Fitting an antibody to a site that is both greasy and charged

The site on this target, an NAD-binding protein from Rhodobacterales, posed a problem of mixed chemistry. Aromatic and aliphatic side chains lay among lysines, acids and amides, spread over helices and loops. Covering a greasy surface is usually favorable, but a polar group stripped of its water needs a new partner, and a binder has to manage both at once.

The target sequence: MTAKVLNNMLAASHTAMTRLVLDWGDTQGVDEDKLLALIASASGQNWLASGFDAIEFARDGFGDDNSIGILAKDVSAALYIAPDSNTALPEAVQTAIRQLKPRVKS

The starting antibody Fv, with heavy and light variable domains: VH: EVQLVQSGAELKKPGESLKISCKASGYSFELHDVVWVRQMPGEGLEWMGSILPALDEIRYSLSFEGRVTFSVDKSTTTAYLQWSSLKVSDSAIYYCAREIYFFPPIDYFDPWGQGTLVTVSS VL: DIVMTQSPSSLSASVGDRVTITCRASQSIGFLLNWYQQKPGKAPKVLIYAASRLQSGIPSRFSGSGSGSHFTLTISSLQPEDFATYYCQEYYSYGPLTFGQGTKVEIK

Co-folded model of the target and the binder:
């Protein structure tokens, strides 16, 4: 349980950040496919970015019972079992996850 | 090629100890939970708990906590289920299984061992 | 604890029939449900995971549907080798992981 919850906190972080990076790329006219290909071969590599086209929920917005919403649930579980006063980063990740909107394929 | 092979059937008396085994092959044994499931005669499946070999993280169902012990030997890729004092009510088939866990949450048991029949009678 | 209730407890059907088994959860579990098949004298085997995803190597006559608290397993054309007991399992909990009580399918 603990190992799964901690791993999924990282998955939530990757999801929040990858989605933000793609959104910012859009505002700068960066092609999504090219940016993902660059990330896949660079230090920003992560499972969501590398699997973006294959992962069915990669473009989803937040829903209570969808994969995105379950990431928020996993961050809550991590916060519960880790009595650490340093909670600002996980809470920010959770907030970002809850604000995700569906991403339209360009 | 991924296999879990369990030790053979046991015929025991109440009060005896028992340790049954589950030998794993064909995968990274340390990185997947081994799950134990009980099936009493003519009944359904009961999750007993799990052990993650890499971290020795053990979880028992409340029904089994204090009644059984899980352990692993990483050098032989073998998981063990152990009783210190068997009861007639422990008569059942006991399965081990590999837990597959991956996000977007996928969590199921595959493969299963063939089962170990434990019969406890006076 | 989440209670998983299957219906029917048993059924008999003919080869070629469409068979539907239901599983109800005592609370919403999203899509976090598996289906297992257990043939007599054999270990269980996973058929469906994540409510509707077919495991590799499982015939396409098996399908799963549902979300929230109501789920179904469907066998579109029952075959003789489908004589078995079928179990649903929730994995919404971080533990225990609860199985349904089982549905026994007998071939006429």
């Amino acid at each position: 349980m603990t190992a799964k919850v901690l791993n999924n906190m990282l998955a939530a972080s990757h999801t929040a950040m990858t989605r933000l990076v793609l959104d910012w790329g859009d505002t700068q006219g960066v092609d999504e496919d090219k940016l993902l290909a660059l990330i896949a071969s660079a230090s920003g590599q992560n499972w969501l970015a590398s699997g973006f086209d294959a992962i069915e929920f990669a473009r989803d917005g937040f829903g209570d019972d969808n994969s995105i919403g379950i990431l928020a649930k996993d961050v809550s579980a991590a916060l519960y079992i880790a009595p650490d006063s340093n909670t600002a980063l996980p809470e920010a990740v959770q907030t970002a996850i809850r604000q995700l909107k569906p991403r339209v394929k360009s | 090629e991924v296999q879990l092979v369990q030790s053979g059937a046991e015929l025991k008396k109440p009060g005896e100890s028992l340790k049954i085994s589950c030998k794993a092959s064909g995968y990274s044994f340390e990185l997947h939970d081994v799950v134990w499931v009980r099936q009493m005669p003519g009944e359904g499946l009961e999750w007993m708990g799990s052990i993650l070999p890499a971290l020795d993280e053990i979880r028992y169902s409340l029904s089994f906590e204090g009644r059984v012990t899980f352990s692993v030997d990483k050098s032989t890729t073998t998981a063990y289920l152990q009783w210190s004092s068997l009861k007639v009510s422990d008569s059942a088939i006991y399965y081990c299984a590999r837990e597959i866990y991956f996000f977007p949450p996928i969590d199921y048991f595959d493969p299963w061992g063939q089962g170990t029949l434990v019969t406890v009678s006076s | 604890d989440i209670v998983m209730t299957q219906s029917p407890s048993s059924l008999s059907a003919s080869v070629g029939d469409r068979v539907t088994i239901t599983c109800r959860a005592s609370q919403s579990i999203g899509f976090l449900l598996n289906w297992y098949q257990q043939k007599p004298g054999k270990a269980p085997k996973v058929l469906i995971y994540a409510a509707s995803r077919l495991q590799s190597g499982i015939p396409s006559r098996f399908s799963g549907s549902g979300s929230g608290s109501h789920f179904t397993l469907t066998i579109s054309s029952l075959q003789p080798e489908d004589f078995a007991t079928y179990y649903c399992q929730e994995y919404y909990s971080y533990g225990p992981l609860t199985f349904g009580q089982g549905t026994k399918v007998e071939i006429k």

Residues are numbered sequentially along each chain, not by an antibody convention. Nothing here was measured: every structure and every outcome is a prediction. Each mutant carried one change, made on the best design so far, which is called the baseline.

Mutant 1. Heavy Y101V was a predicted improvement on the baseline, here the starting design. In CDR-H3, the tyrosine had packed on target K4 and hydrogen-bonded to target N8, and valine kept only the packing. Heavy E99 also lost its salt bridge to K4, but heavy F102 now lay against target A3 and K4, with a backbone hydrogen bond to target N7. The smaller side chain may have let its neighbor settle onto this helix. The change was kept.

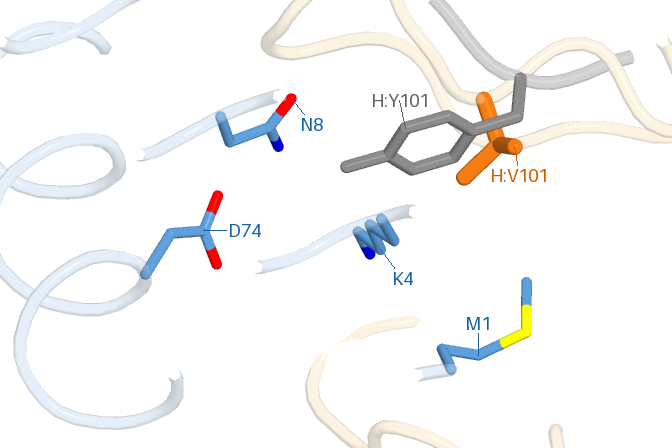
Heavy Y101V near target K4 and N8, with the old side chain in gray, the new one in orange and target residues in blue. Only one of the repeated predictions is pictured each time, with dashes for its possible hydrogen bonds; the text goes by what most predictions agree on, which may be fewer bonds.

Mutant 2. With heavy S50V in place, the target was predicted to be engaged far worse than by the baseline. This CDR-H2 serine had no steady contact, whereas valine reached target M1, as did heavy E57. The heavy E99 salt bridge returned, but heavy F102 lost its hold on target A3, K4 and N7. The added bulk probably shifted CDR-H3, and the serine stayed.

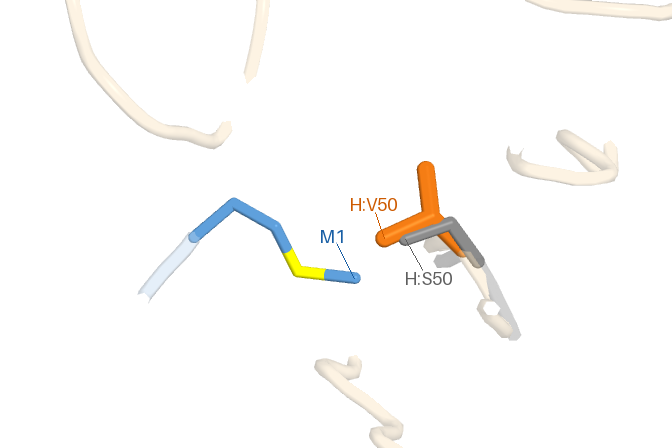
Heavy S50V beside target M1.

Mutant 3. Heavy P104F likely made the binder tighter than the baseline. The CDR-H3 proline had packed on target N8, W47 and L71, while phenylalanine spread across N8, F57, S67, I70 and L71. Heavy F103 gave up target W47, and light S28 gained a hydrogen bond to target D65 as light F31 stopped packing there. A broad ring seemed to suit this largely hydrophobic patch, and the change joined the baseline.

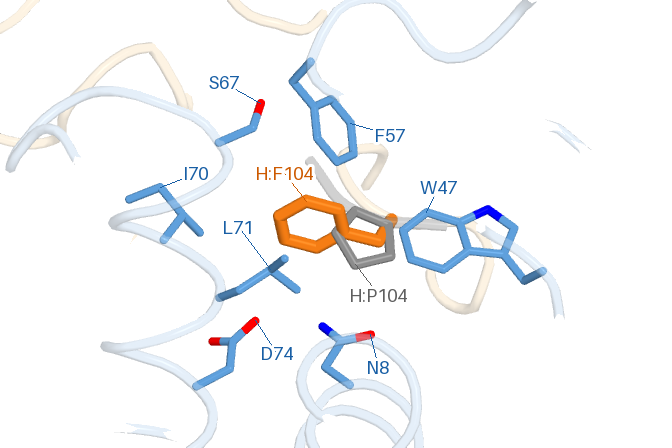
Heavy P104F among target N8, W47, F57, S67, I70 and L71.

Mutant 4. Heavy E57I came out as a predicted regression from the baseline. The CDR-H2 glutamate had hydrogen-bonded to the backbone of target M1, T2 and A3, with a further bond and packing at T2. Isoleucine only grazed A3. Backbone NH groups at the start of a helix lack partners within it, so a carboxylate probably served as a cap that no hydrocarbon could replace.

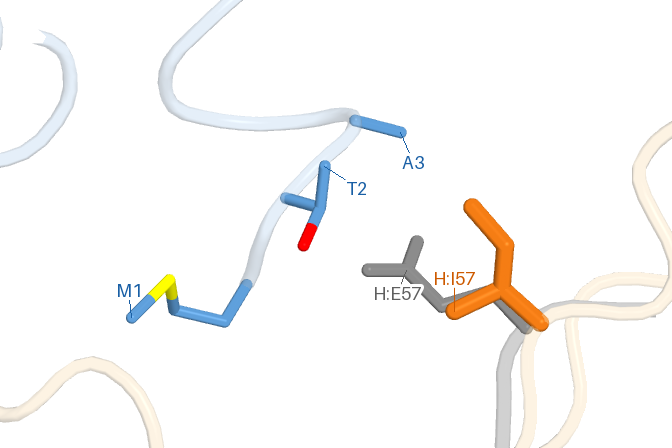
Heavy E57I next to target M1, T2 and A3.

Mutant 5. With light Y92R in place, modelled engagement of the target was far worse than the baseline's. The CDR-L3 tyrosine had packed on target K73 and hydrogen-bonded to it through its own backbone. The mutant could not be placed reliably on the target, so its contacts were unknown. Putting a positive charge beside a lysine was one plausible cause, and losing the ring was another.

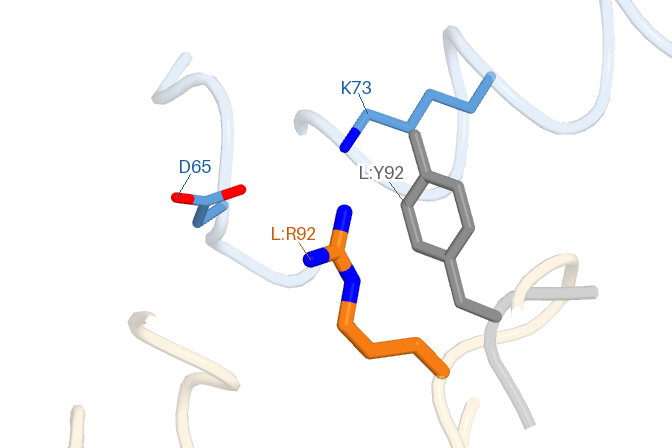
Light Y92R with target D65 and K73.

Mutant 6. Light G30A likely gave a tighter binder than the baseline. In CDR-L1, glycine had hardly reached target D65, and alanine packed against it. The methyl group may have filled a small gap, and since alanine is less flexible than glycine, it may also have steadied the loop. The change was carried forward.

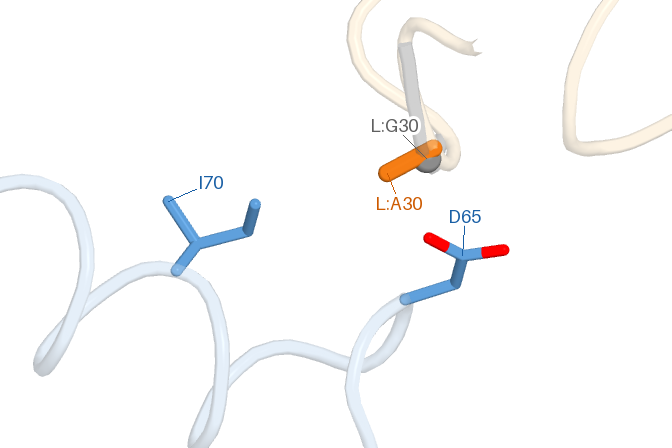
Light G30A near target D65 and I70.

Mutant 7. Heavy V34I brought no real predicted gain or loss against the baseline. Neither side chain at this CDR-H1 position made steady contact with the target. Heavy E57 lost its hydrogen bond to the target M1 backbone, apparently at little cost. The valine was retained.

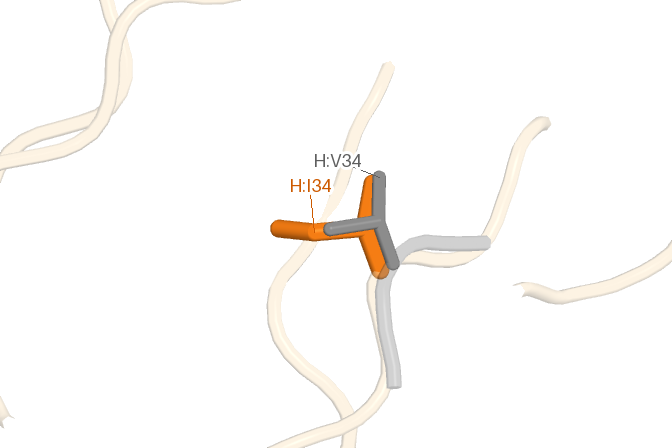
Heavy V34I, with no target residue close enough to be drawn.

Mutant 8. With light Y94W in place, the target was predicted to be held less well than by the baseline. The CDR-L3 tyrosine had packed on target M1, V5, K73 and A77 and hydrogen-bonded to K73 and D74. Tryptophan packed on K4, V5, D74 and A77 but made neither bond, and heavy F104 slipped off target N8. The larger ring apparently could not make up for the missing polar contacts.

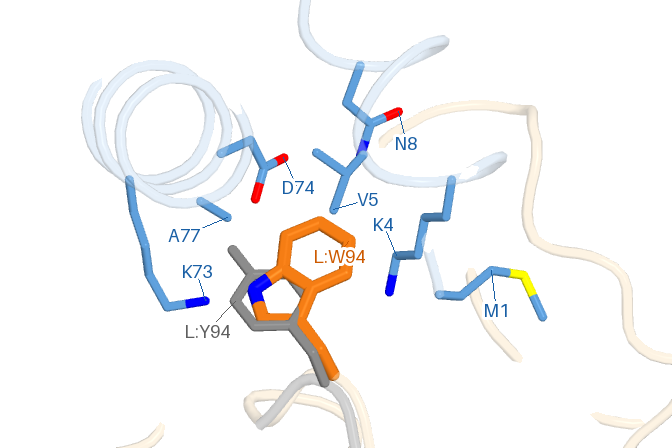
Light Y94W among target M1, K4, V5, K73, D74 and A77.

Mutant 9. Heavy E57V likely left the binder looser than the baseline. Valine just brushed target T2, and the glutamate's hydrogen bonds to target M1, T2 and A3 were gone. Like isoleucine, it offered nothing to accept a hydrogen bond, which supported the idea that this spot needed a polar cap.

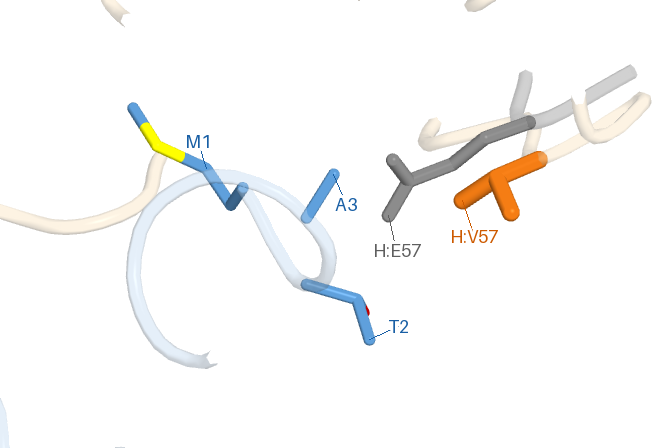
Heavy E57V next to target M1, T2 and A3.

Mutant 10. Heavy R59K was predicted to be about level with the baseline. The CDR-H2 arginine had packed on target M1, which lysine scarcely touched, while light Y94 picked up packing on target K4. Either the M1 contact mattered little or the new one offset its loss. The arginine stayed.

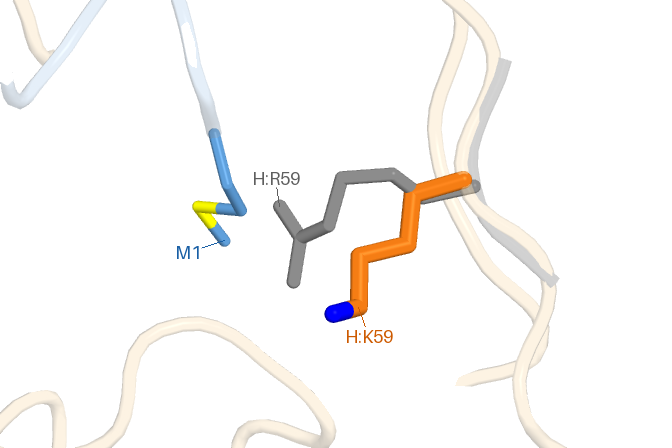
Heavy R59K beside target M1.

Mutant 11. With heavy L55V in place, the target was engaged about as well as by the baseline in the prediction. Leucine and valine both only skimmed target A3 from CDR-H2, and heavy F104 lost its packing on target N8 without an evident penalty. A position this peripheral seemed able to take either side chain, and the change was not kept.

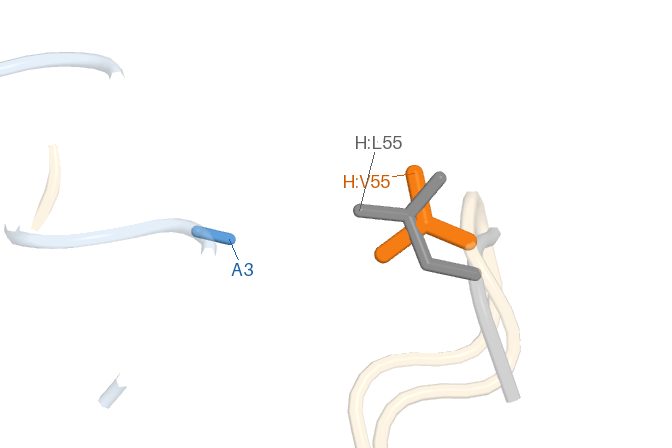
Heavy L55V near target A3.

Mutant 12. Light L32G likely made the binder far looser than the baseline. The CDR-L1 leucine had packed on target I70, and glycine had no steady contact. CDR-H3 rearranged too: heavy P105 reached I70, heavy F103 replaced heavy F104 on target F57, and heavy F102 left target A3 and K4 as the heavy E99 salt bridge returned. The leucine probably both covered I70 and braced the neighboring loop.

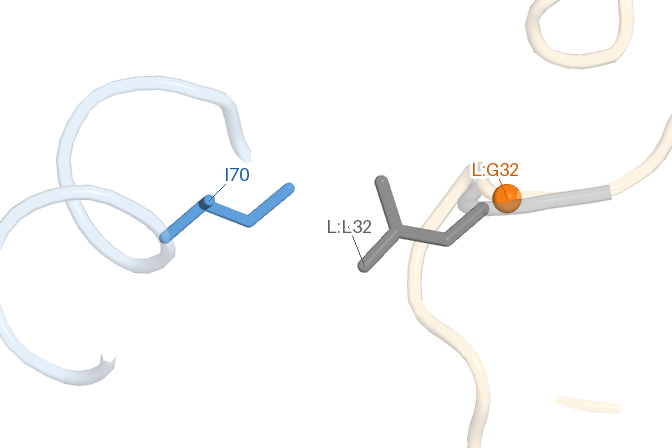
Light L32G beside target I70.

Mutant 13. Heavy-chain changes from the baseline aside, light Y92T was a predicted step down from it. Threonine kept neither the tyrosine's packing on target K73 nor its backbone hydrogen bond. Light Y94 also lost K73, and heavy F104 lost target N8. Since an uncharged replacement suffered too, the ring itself probably mattered, perhaps by holding the lysine where both tyrosines could reach it.

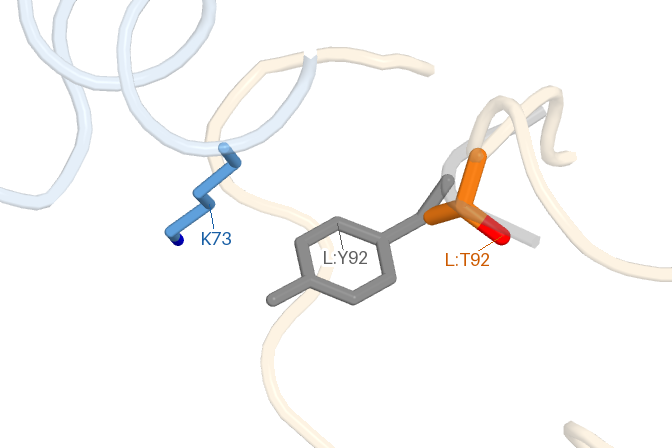
Light Y92T beside target K73.

Mutant 14. With heavy P105V in place, predicted engagement fell far below the baseline's. The CDR-H3 proline had packed on target F57, and valine met target S67 instead. Heavy F103 regained target W47, but heavy V101 lost target K4 and heavy F102 lost A3 and K4. Losses that far along the loop suggested that proline's rigid backbone had been setting its shape.

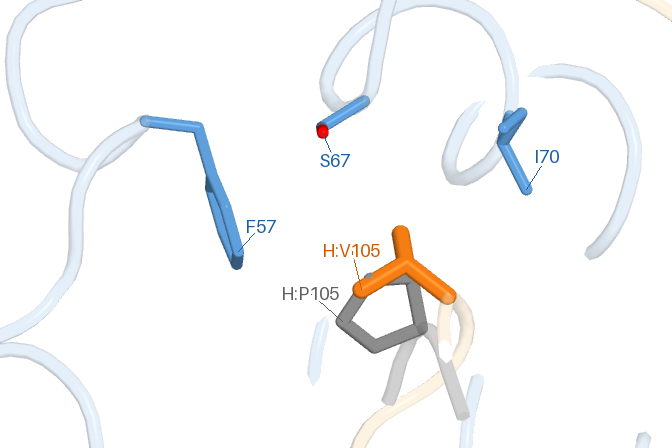
Heavy P105V near target F57, S67 and I70.

Mutant 15. Heavy F104V likely made a far looser binder than the baseline. In the baseline, the phenylalanine covered target N8, W47, F57, S67, I70 and L71. Valine reached only S67 and I70, and new packing of light F31 on target D65 did not rescue it. As both proline and valine did worse here, the patch appeared to need reach as well as hydrophobicity.

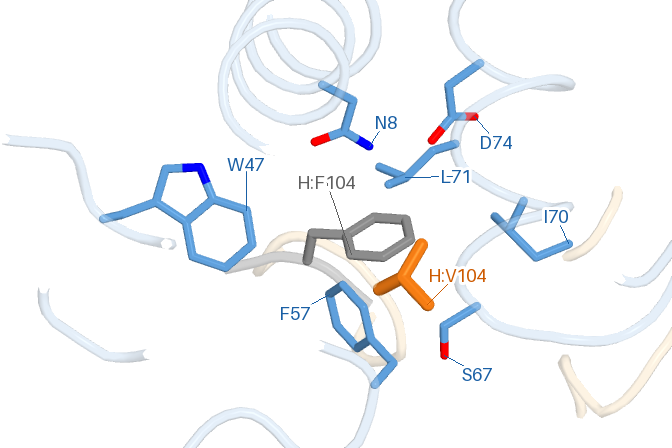
Heavy F104V among target N8, W47, F57, S67, I70 and L71.

Mutant 16. Light Y94F registered as a predicted regression from the baseline. Phenylalanine still packed on target M1, V5 and A77, but lost the packing on K73 and the hydrogen bonds to K73 and D74. Heavy F104 again left target N8. The two rings differ only by a hydroxyl, so that group was probably what made tyrosine fit between these charged residues.

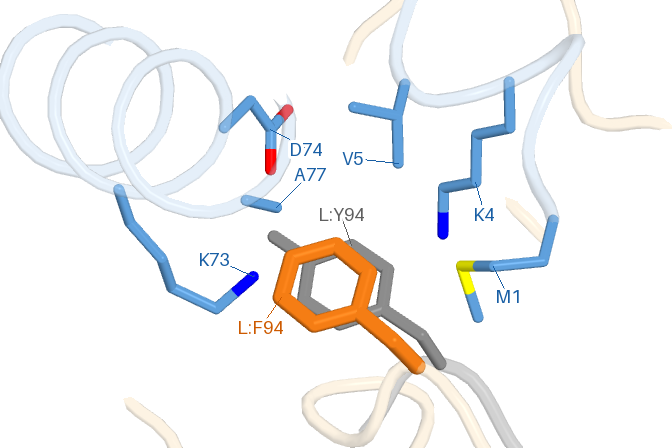
Light Y94F among target M1, V5, K73, D74 and A77.

Mutant 17. With heavy P105I in place, the target was predicted to be engaged far worse than by the baseline. Isoleucine kept the proline's contact with target F57 and added S67, and heavy F103 gained target W47 and I55. Yet heavy V101 and F102 came away from target K4, and F102 from A3, just as with valine. Loop shape, more than local packing, again seemed to be what proline supplied.

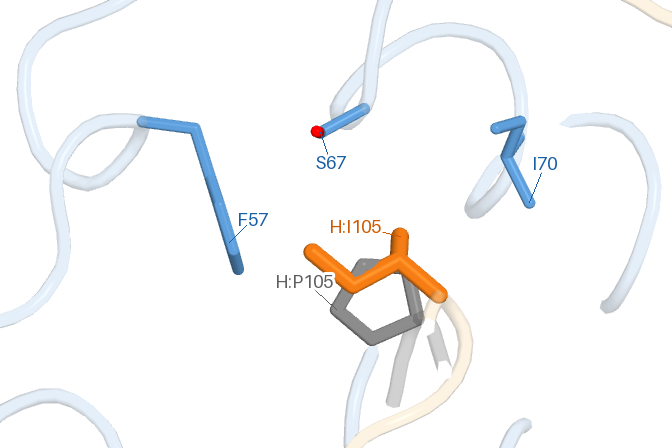
Heavy P105I near target F57, S67 and I70.

The best design overall was mutant 6, which combined heavy Y101V, heavy P104F and light G30A. It was predicted to bind far better than the starting design, with a confidently modelled interface.

Its sequences: VH: EVQLVQSGAELKKPGESLKISCKASGYSFELHDVVWVRQMPGEGLEWMGSILPALDEIRYSLSFEGRVTFSVDKSTTTAYLQWSSLKVSDSAIYYCAREIVFFFPIDYFDPWGQGTLVTVSS VL: DIVMTQSPSSLSASVGDRVTITCRASQSIAFLLNWYQQKPGKAPKVLIYAASRLQSGIPSRFSGSGSGSHFTLTISSLQPEDFATYYCQEYYSYGPLTFGQGTKVEIK

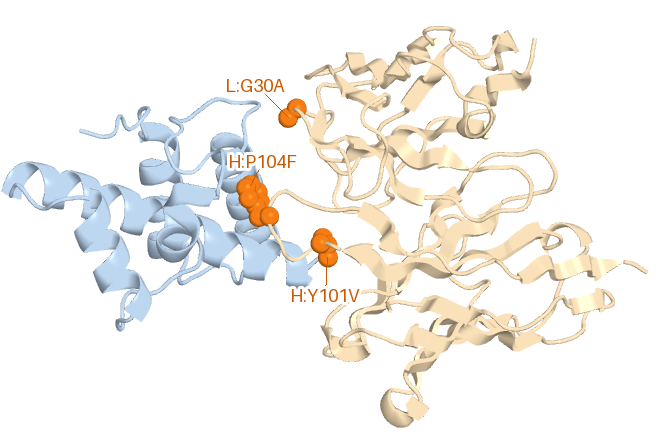
The final complex, with the target in pale blue, the binder in pale orange and the side chains that differ from the start as orange spheres.

The predictions favored a large aromatic at heavy 104 for the patch around target W47, F57, I70 and L71, with proline at heavy 105 and leucine at light 32 beside it. They preferred valine to tyrosine at heavy 101, with heavy F102 lying along target A3, K4 and N7, and alanine to glycine at light 30, against target D65. The polar parts of the site were best served by glutamate at heavy 57 for the backbone of target M1 to A3, and by tyrosines at light 92 and 94 for target K73 and D74. Salt bridges from heavy D107 to target K4 and light R53 to target E56, and the packing of light F31 on target N66, S67 and I70, were present at both start and finish but never tested.

The predictions disfavored hydrocarbon at heavy 57, loss of the hydroxyl at light 94, arginine or threonine at light 92, and shrinking heavy 104 or light 32. Conservative changes at heavy 34, 55 and 59 made little difference. Above all, they favored leaving CDR-H3 seated: valine at heavy 50, glycine at light 32 and either replacement of heavy P105 each gained contacts somewhere, but pulled heavy F102 off target A3 and K4 and fared far worse.